The binder covers a patch of an OmpA family protein from Rhodospirillales made up of a helix, the strand beside it and the neighbouring loops. This surface mixes hydrophobic side chains with arginines and exposed backbone.

Target sequence: MRLSRRPFLALAGAGLLAACEQQTQPATGMLPPEASVVLRATFAFNSYRLPPGSDAELDALAQAMSSGPQLQLAQFDINGHTDVVGRLGYNMGLSMLRAGAVVDALVSRGVIATRLRPQGFGPLQLLDPANPRSGVNRRVEVVARYA

Starting antibody Fv: VH: QVQLVQSGAEVKKPGSSVKVSCKASGYTFTSYFMHWVRQAPGQGLEWIGYIYPADGVTEYNQKFKDKATITADESTNTAYMELSSLRSEDTAVYYCARTKKALDYWGQGTLVTVSS VL: DIQMTQSPSTLSASVGDRVTITCSASSSVPFVHWYQQKPGKAPKLLIYTVDNLESGVPARFSGSGSGTEFTLTISSLQPDDFATYYCHQFSDDSITFGQGTKVEVK

A model of the two together, with the target as the first chain:
Amino acid sequence: MRLSRRPFLALAGAGLLAACEQQTQPATGMLPPEASVVLRATFAFNSYRLPPGSDAELDALAQAMSSGPQLQLAQFDINGHTDVVGRLGYNMGLSMLRAGAVVDALVSRGVIATRLRPQGFGPLQLLDPANPRSGVNRRVEVVARYA
Amino acid sequence: QVQLVQSGAEVKKPGSSVKVSCKASGYTFTSYFMHWVRQAPGQGLEWIGYIYPADGVTEYNQKFKDKATITADESTNTAYMELSSLRSEDTAVYYCARTKKALDYWGQGTLVTVSS
Amino acid sequence: DIQMTQSPSTLSASVGDRVTITCSASSSVPFVHWYQQKPGKAPKLLIYTVDNLESGVPARFSGSGSGTEFTLTISSLQPDDFATYYCHQFSDDSITFGQGTKVEVK
């Protein structure tokens, strides 16, 4: 059985490497219909402030979005997430604030705001469900959409 | 295929308690929030609370925090809601529902009737 | 608690009509979800996070809005669409549903 779950991609230099398995497209030389990256900078507990050290990753992402051969025509979902600690409704709002922080950082780096859609998922889509309180869940995921 | 199968209808006297079950299949039970929602006859939907089964974390609507107790049994993939000190106003259909992005799968509902 | 007020409470419509249901929050919410319920059945998710169509839901359904005002639209009403519709929100203040909008045959 072919698994359709897309793998996460790490940003490298000026480009997002698109290798997605959620709905794997077998077309040789074509980008998958959707690509995603989890920003490596993790959020502190109960915070939407971007940590120091995230600037290099955001610089690279913004450059790839603006002029990169794979991303310059894409739209982006900016998906905020939390761990399971705390009230569900609070975490929905916090995850939206995290997404907003990344949107603001990308816009300040020249990305056109209408290409970016912030969304908050709170604790509903954990990166590591086996460790629901882990800080790896406190993240922003950037998902490219084409057409 | 995701399924949520609830226990059967209950008729209860005022002052008693009832425990409704919701057996999940077709997904990893411990990885998703399970909510309870009620609907009184002819009325809208009212959120009661949830559990995250892997961690046992719960949250309740303040209206129900002294009325409802939500638990889960990971070994049987079953969520439970116990209602105590039943009154006629507690007559309703009670639903369990899973959250992935919203309440995407619902149980069939359990009618609890409270009458003397 | 944040009150979610749907308008109208009841709507009479014919097959082929464009139907619009609004959901007004008493204070800003991050987003809403929309559910359809037919008599004797559990609710069914239609739209999540304002404007994302759930799998298997016909394309005639759409959602929009932000802040305190959200809308569900059915572009061309079909016989299967006569039902009650609910909006739903998760916020720090509360988790609440709208009171429902019944869409019935004119």

Every structure and every effect on binding described here comes from computation, not experiment. Binder residues carry H: for the heavy chain or L: for the light chain, and are numbered sequentially along each; target residues have no prefix. Each mutant is made from the best design so far and compared with it.

Is H:Tyr52Arg a neutral change as far as binding goes?

Result: No, it is predicted to be highly detrimental. In CDR-H2, H:Tyr52 rests against the target's loop residues Val84 and Pro132. The arginine mutant cannot be placed reliably on the target, so its contacts are unknown. A flexible, charged chain is probably a poor substitute for a ring against these nonpolar residues.

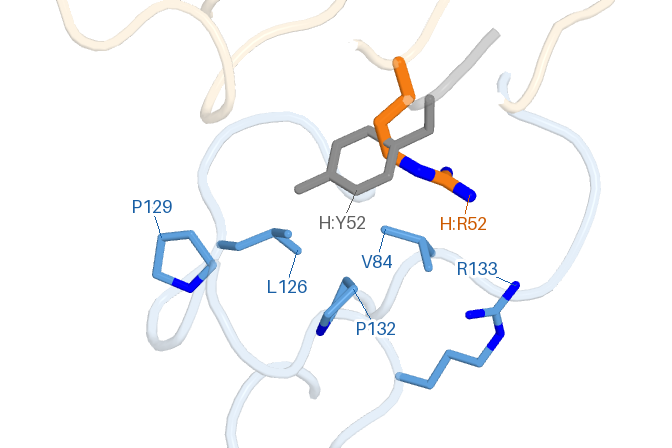
H:Tyr52Arg near Val84, Pro132 and Arg133, with the old side chain gray, the new one orange and the target's residues blue. Dashes in these pictures mark polar contacts in a single prediction; a bond that most other predictions lack is treated as absent in the text.

What impact does L:Asp51Ser have on binding strength?

Result: Predicted binding strength increases, and this mutant becomes the best design so far. L:Asp51 in CDR-L2 forms a salt bridge with Arg117, whereas serine only grazes it. A backbone hydrogen bond between L:Asp92 and Gly89 also disappears. These losses do not explain the gain, though a small neutral group may cost less to strip of water than a carboxylate.

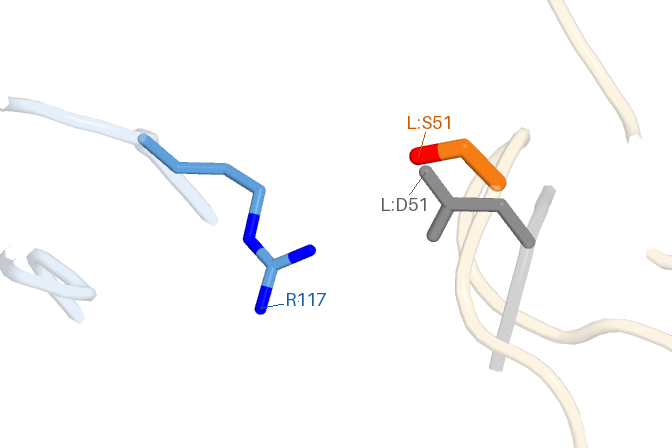
L:Asp51Ser beside Arg117.

Does H:Tyr50Arg compromise recognition of the target?

Result: Yes, predicted recognition is severely compromised. H:Tyr50 in CDR-H2 both packs against Leu88 and hydrogen-bonds to its backbone. With arginine, no dependable binding arrangement emerges. The edit probably sacrifices this double role while bringing positive charge near Arg87.

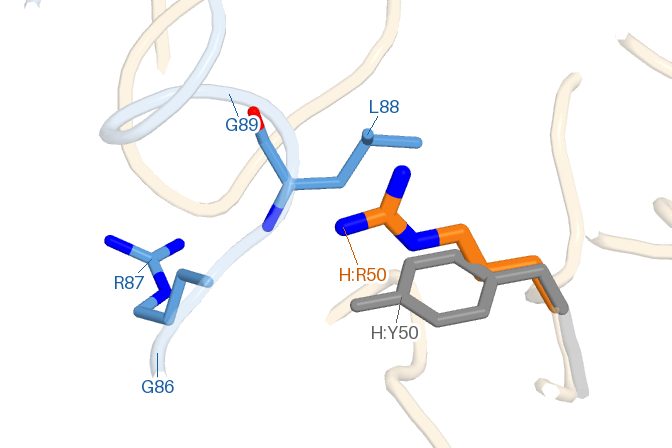
H:Tyr50Arg laid onto the earlier design's pose, with Gly86, Arg87, Leu88 and Gly89.

Suppose L:Ser91Gly were present. Would the antibody become a poorer binder?

Result: Yes, a far poorer one is predicted. L:Ser91 in CDR-L3 only brushes Gly89 and Tyr90, yet the mutant's position on the target becomes uncertain. So little contact cannot account for that. Glycine may loosen the loop that presents the binder's L:Phe90 and L:Asp92 to the helix.

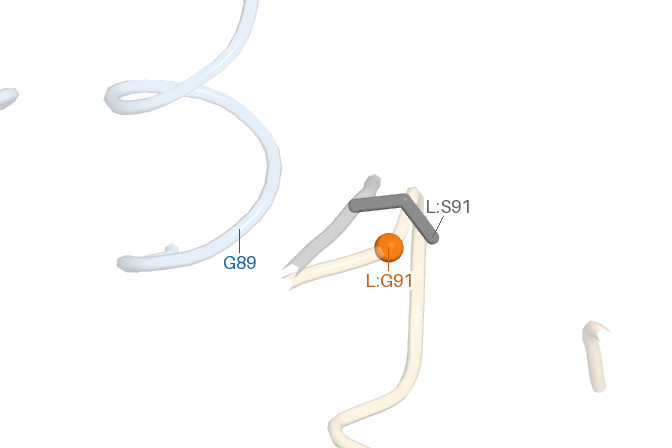
L:Ser91Gly laid onto the earlier design's pose, near Gly89.

How would you rate H:Val57Tyr: helps, hurts or neutral?

Result: It is predicted to help, and the edit is kept alongside L:Ser51. Valine at this CDR-H2 position has marginal contact with Arg133; tyrosine instead lightly touches Gly86 and Arg87. Elsewhere, L:Ile95 stops packing against Leu88. The larger ring may cover the target's loop better, but such faint contacts leave the reason open.

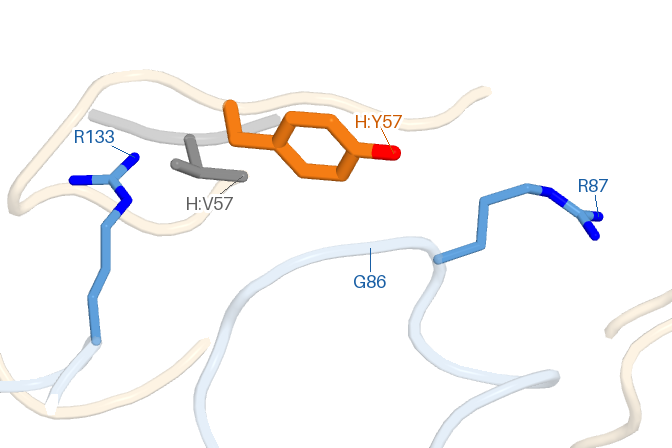
H:Val57Tyr with Gly86, Arg87 and Arg133.

Is H:Phe33Tyr + L:Phe31Asn neutral for binding?

Result: No, the pair is predicted to be beneficial, and both edits are carried forward. In CDR-H1, H:Tyr33 keeps the phenylalanine's packing against Pro123 and Leu124 and adds Leu88. In CDR-L1, L:Asn31 gives up packing on Met92 and Gly120 for a hydrogen bond to the Gly120 backbone. A ring suits the hydrophobic cluster and an amide suits exposed backbone, but neither edit can be credited alone.

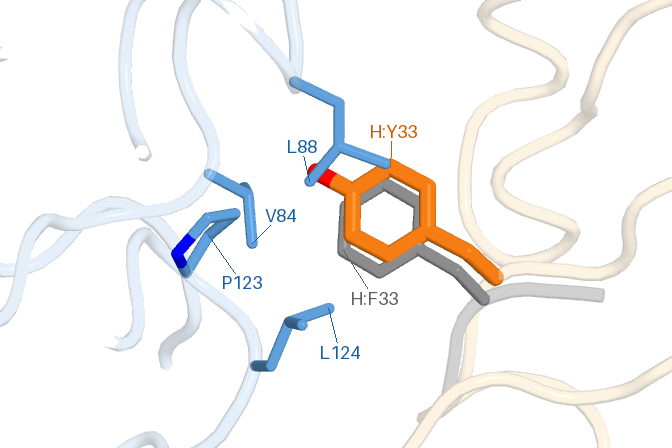
H:Phe33Tyr with Val84, Leu88, Pro123 and Leu124.

How does H:Glu59Asp + L:Tyr48Pro affect binding strength?

Result: Predicted binding strength falls steeply. In CDR-H2, H:Asp59 preserves the salt bridge to Arg87 but lacks the longer glutamate's packing against it. In the framework, L:Tyr48 lies against Phe121, while proline makes no lasting contact, and neighbouring L:Thr49 loses Gln119. Proline removes an aromatic contact and may distort the backbone, although the two edits' shares cannot be separated.

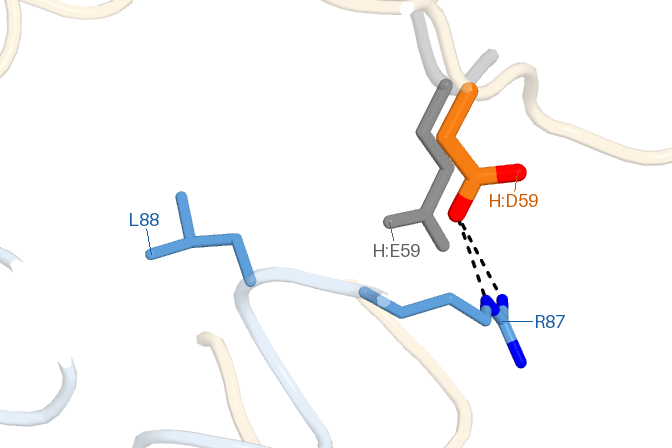
H:Glu59Asp with Arg87 and Leu88.

Does L:Asn31Arg compromise recognition?

Result: Yes, a large loss is predicted. The asparagine hydrogen-bonds to the Gly120 backbone, while the arginine mutant yields no trustworthy model of the complex. A long, charged side chain may be hard to accommodate in this uncharged spot between helix and strand.

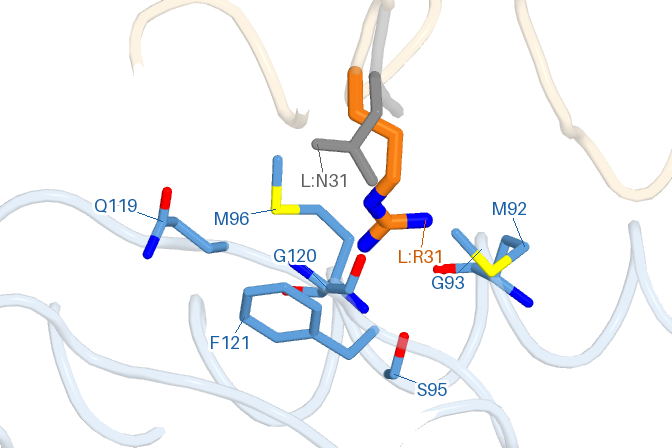
L:Asn31Arg laid onto the earlier design's pose, with Met92, Met96, Gln119, Gly120 and Phe121.

With H:Lys101Arg + L:Pro30Asn present, would the antibody be a poorer binder?

Result: No, it is predicted to be about as good as before, and neither edit is kept. In CDR-H3, H:Arg101 retains the lysine's packing on Phe121 and also reaches Gln125. In CDR-L1, L:Pro30 touches Met92, Gly93 and Met96, but asparagine keeps only Met96. L:Asn31 gains contact with Met92 and loses its Gly120 hydrogen bond. The gains and losses may cancel, or may each matter little.

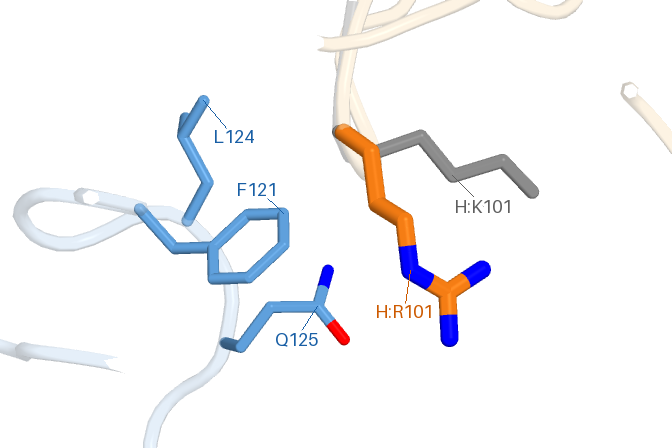
H:Lys101Arg with Phe121, Leu124 and Gln125.

Does L:Pro30Ser help, hurt or make no difference?

Result: It is neutral in the prediction, so proline stays. Serine likewise keeps only Met96 of the proline's helix contacts. L:Asn31 again loses its hydrogen bond, and H:Glu59 no longer packs on Arg87. This position appears to tolerate small polar residues, and the Gly120 hydrogen bond looks dispensable.

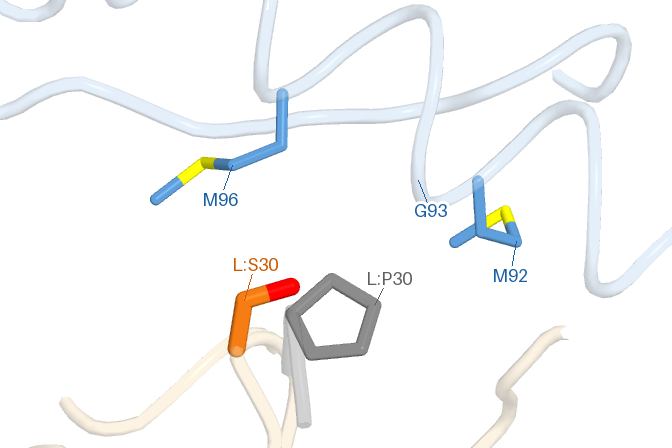
L:Pro30Ser with Met92, Gly93 and Met96.

Is L:Thr49Ile neutral as far as binding goes?

Result: Yes, it is predicted to be neutral, and it is not adopted. L:Thr49 in CDR-L2 packs against Gln119; isoleucine does the same and extends to Phe121. The extra hydrophobic contact may add little because L:Tyr48 and H:Lys101 already cover that ring.

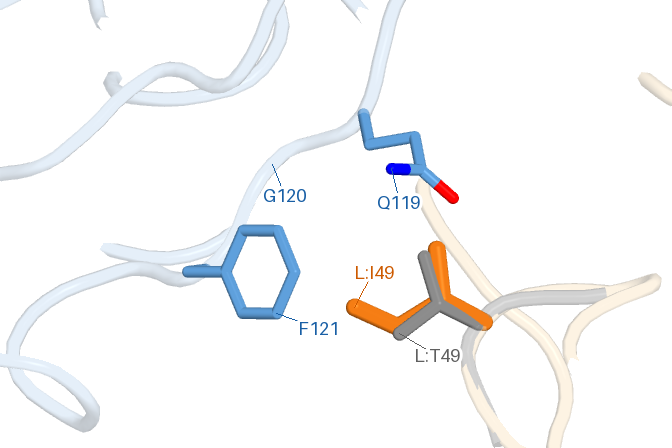
L:Thr49Ile with Gln119, Gly120 and Phe121.

What is the impact of H:Tyr52Ser on binding strength?

Result: Predicted binding strength decreases greatly. The tyrosine packs on Val84, which serine scarcely reaches, and the antibody shifts on the target. H:Ser31 gains packing and a hydrogen bond with Pro129, and H:Tyr33 bonds to the Val84 backbone. However, H:Tyr33 loses Leu124, L:Thr49 loses Gln119, and L:Asn52 loses its hydrogen bond to Arg117. With both arginine and serine faring badly at H:52, the ring seems to help seat the whole antibody.

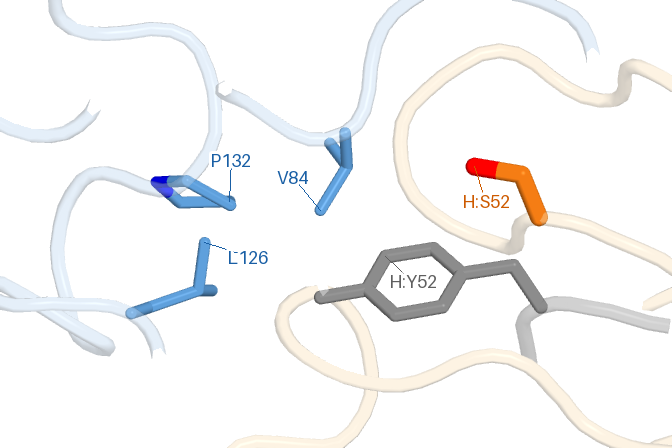
H:Tyr52Ser with Val84, Leu126 and Pro132.

Does H:Asp55Arg + L:Asp92Glu compromise recognition of the target?

Result: Yes, predicted recognition suffers. In CDR-H2, a salt bridge to Arg133 gives way to two positive charges close together. In CDR-L3, glutamate keeps the packing on Tyr90 and the backbone hydrogen bonds to Arg87 and Gly89, the latter present again in the best design so far, but loses the aspartate's salt bridge to Arg87. H:Tyr57 gains contact with Val84. Repulsion is a plausible cause, though either edit could contribute.

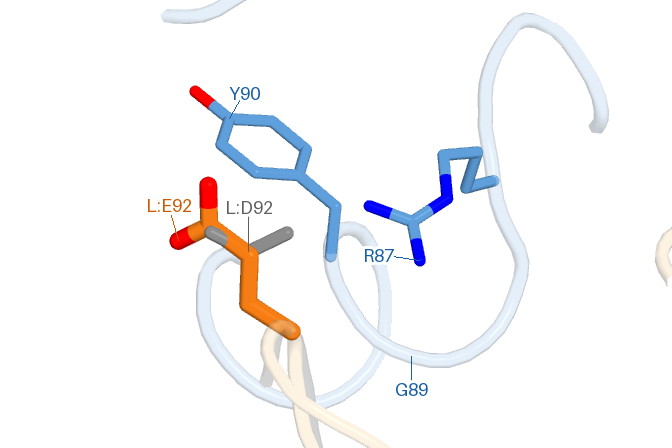
L:Asp92Glu with Arg87, Gly89 and Tyr90.

Suppose L:Ser91Gly were made again, now in the design carrying H:Tyr33, H:Tyr57 and L:Asn31. Would it be a poorer binder?

Result: Yes, a poorer one is predicted, though the drop is smaller than before. Glycine loses the serine's faint contact with Tyr90 and still skims Gly89. On either side of it, L:Phe90 stops packing on Leu88 and L:Asp92 loses its backbone hydrogen bond with Gly89. This supports the idea that serine holds CDR-L3 in shape.

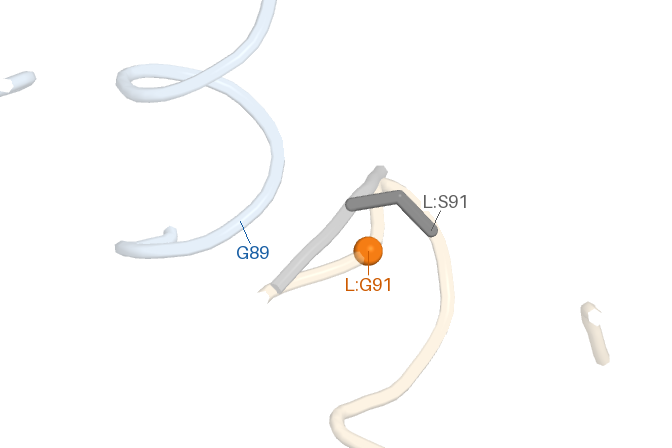
L:Ser91Gly near Gly89.

How would you rate H:Lys100Phe + L:Ser51Arg: helps, hurts or neutral?

Result: It is predicted to hurt. In CDR-H3, the backbone of H:Lys100 hydrogen-bonds to Gln125, whereas phenylalanine only packs against it. L:Ser51, which by now hydrogen-bonds to Arg117, becomes an arginine pressed against that like charge. Lost hydrogen bonds and repulsion could both contribute, and neither edit is tested alone.

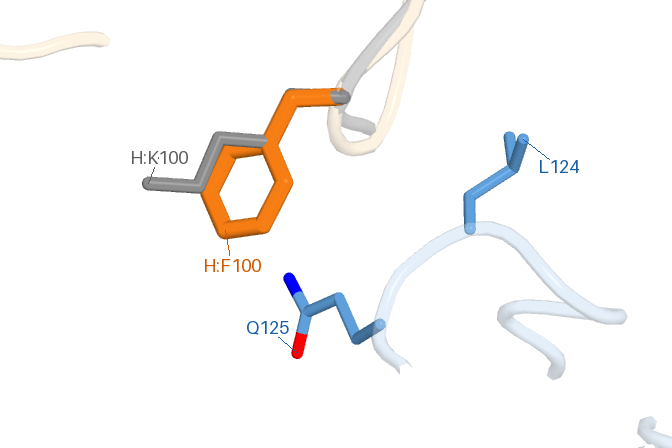
H:Lys100Phe with Leu124 and Gln125.

Is L:Asn31Tyr a neutral change for binding?

Result: No, it is predicted to be highly detrimental. Tyrosine also hydrogen-bonds to the Gly120 backbone and adds packing on Met92, Met96 and Gly120, while L:Thr49 loses Gln119. The contacts do not readily explain so large a loss. Given the arginine result, long side chains may crowd this site, although earlier designs accommodate phenylalanine.

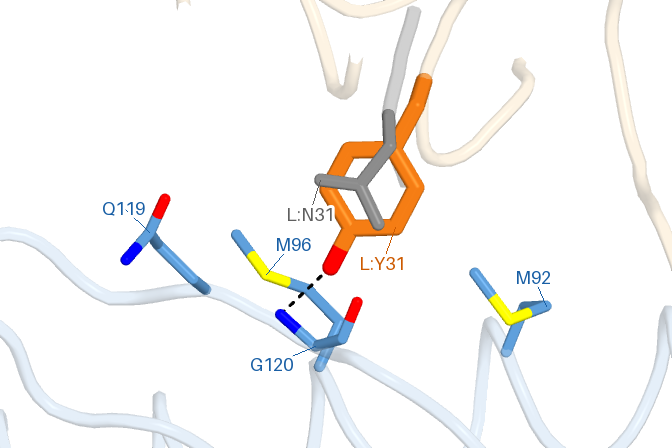
L:Asn31Tyr with Met92, Met96, Gln119 and Gly120.

The best design overall carries H:Phe33Tyr + H:Val57Tyr + L:Phe31Asn + L:Asp51Ser. It is predicted to bind far better than the starting antibody, with a confidently modelled interface in which H:Tyr57 packs on Gly86.

Final sequence: VH: QVQLVQSGAEVKKPGSSVKVSCKASGYTFTSYYMHWVRQAPGQGLEWIGYIYPADGYTEYNQKFKDKATITADESTNTAYMELSSLRSEDTAVYYCARTKKALDYWGQGTLVTVSS VL: DIQMTQSPSTLSASVGDRVTITCSASSSVPNVHWYQQKPGKAPKLLIYTVSNLESGVPARFSGSGSGTEFTLTISSLQPDDFATYYCHQFSDDSITFGQGTKVEVK

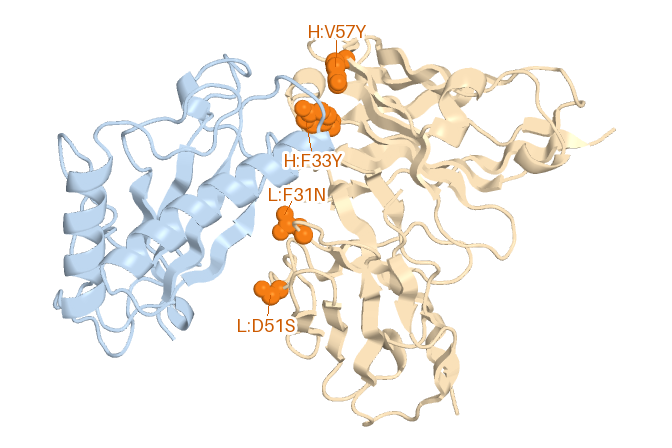
The final complex, with the target pale blue, the binder pale orange and the side chains that differ from the start as orange spheres.

Against this target, the predictions favor aromatic side chains over the hydrophobic residues: H:Tyr50 on Leu88, H:Tyr52 on Val84, and H:Tyr33 across Leu88, Pro123 and Leu124. L:Phe90 adds cover on Leu88 and Met92, L:Tyr48 lies on Phe121, and tyrosine is preferred to valine at H:57. Around these, the best model places acids at H:59 and L:92 for Arg87 and at H:55 for Arg133, although those positions are changed only in paired edits. Arg117 is better met by a small neutral serine at L:51 than by aspartate. The predictions also favor compact asparagine at L:31 beside Gly120, and serine at L:91, apparently to support its loop. L:30 and L:49 allow some variation without gain.

They advise against replacing H:Tyr50 or H:Tyr52 with arginine, shrinking H:Tyr52 to serine, putting glycine at L:91, or putting arginine or tyrosine at L:31. Less certainly, they discourage proline at L:48 and positive charges facing Arg117 or Arg133. On this surface, an added contact or a salt bridge does not by itself mean stronger predicted binding.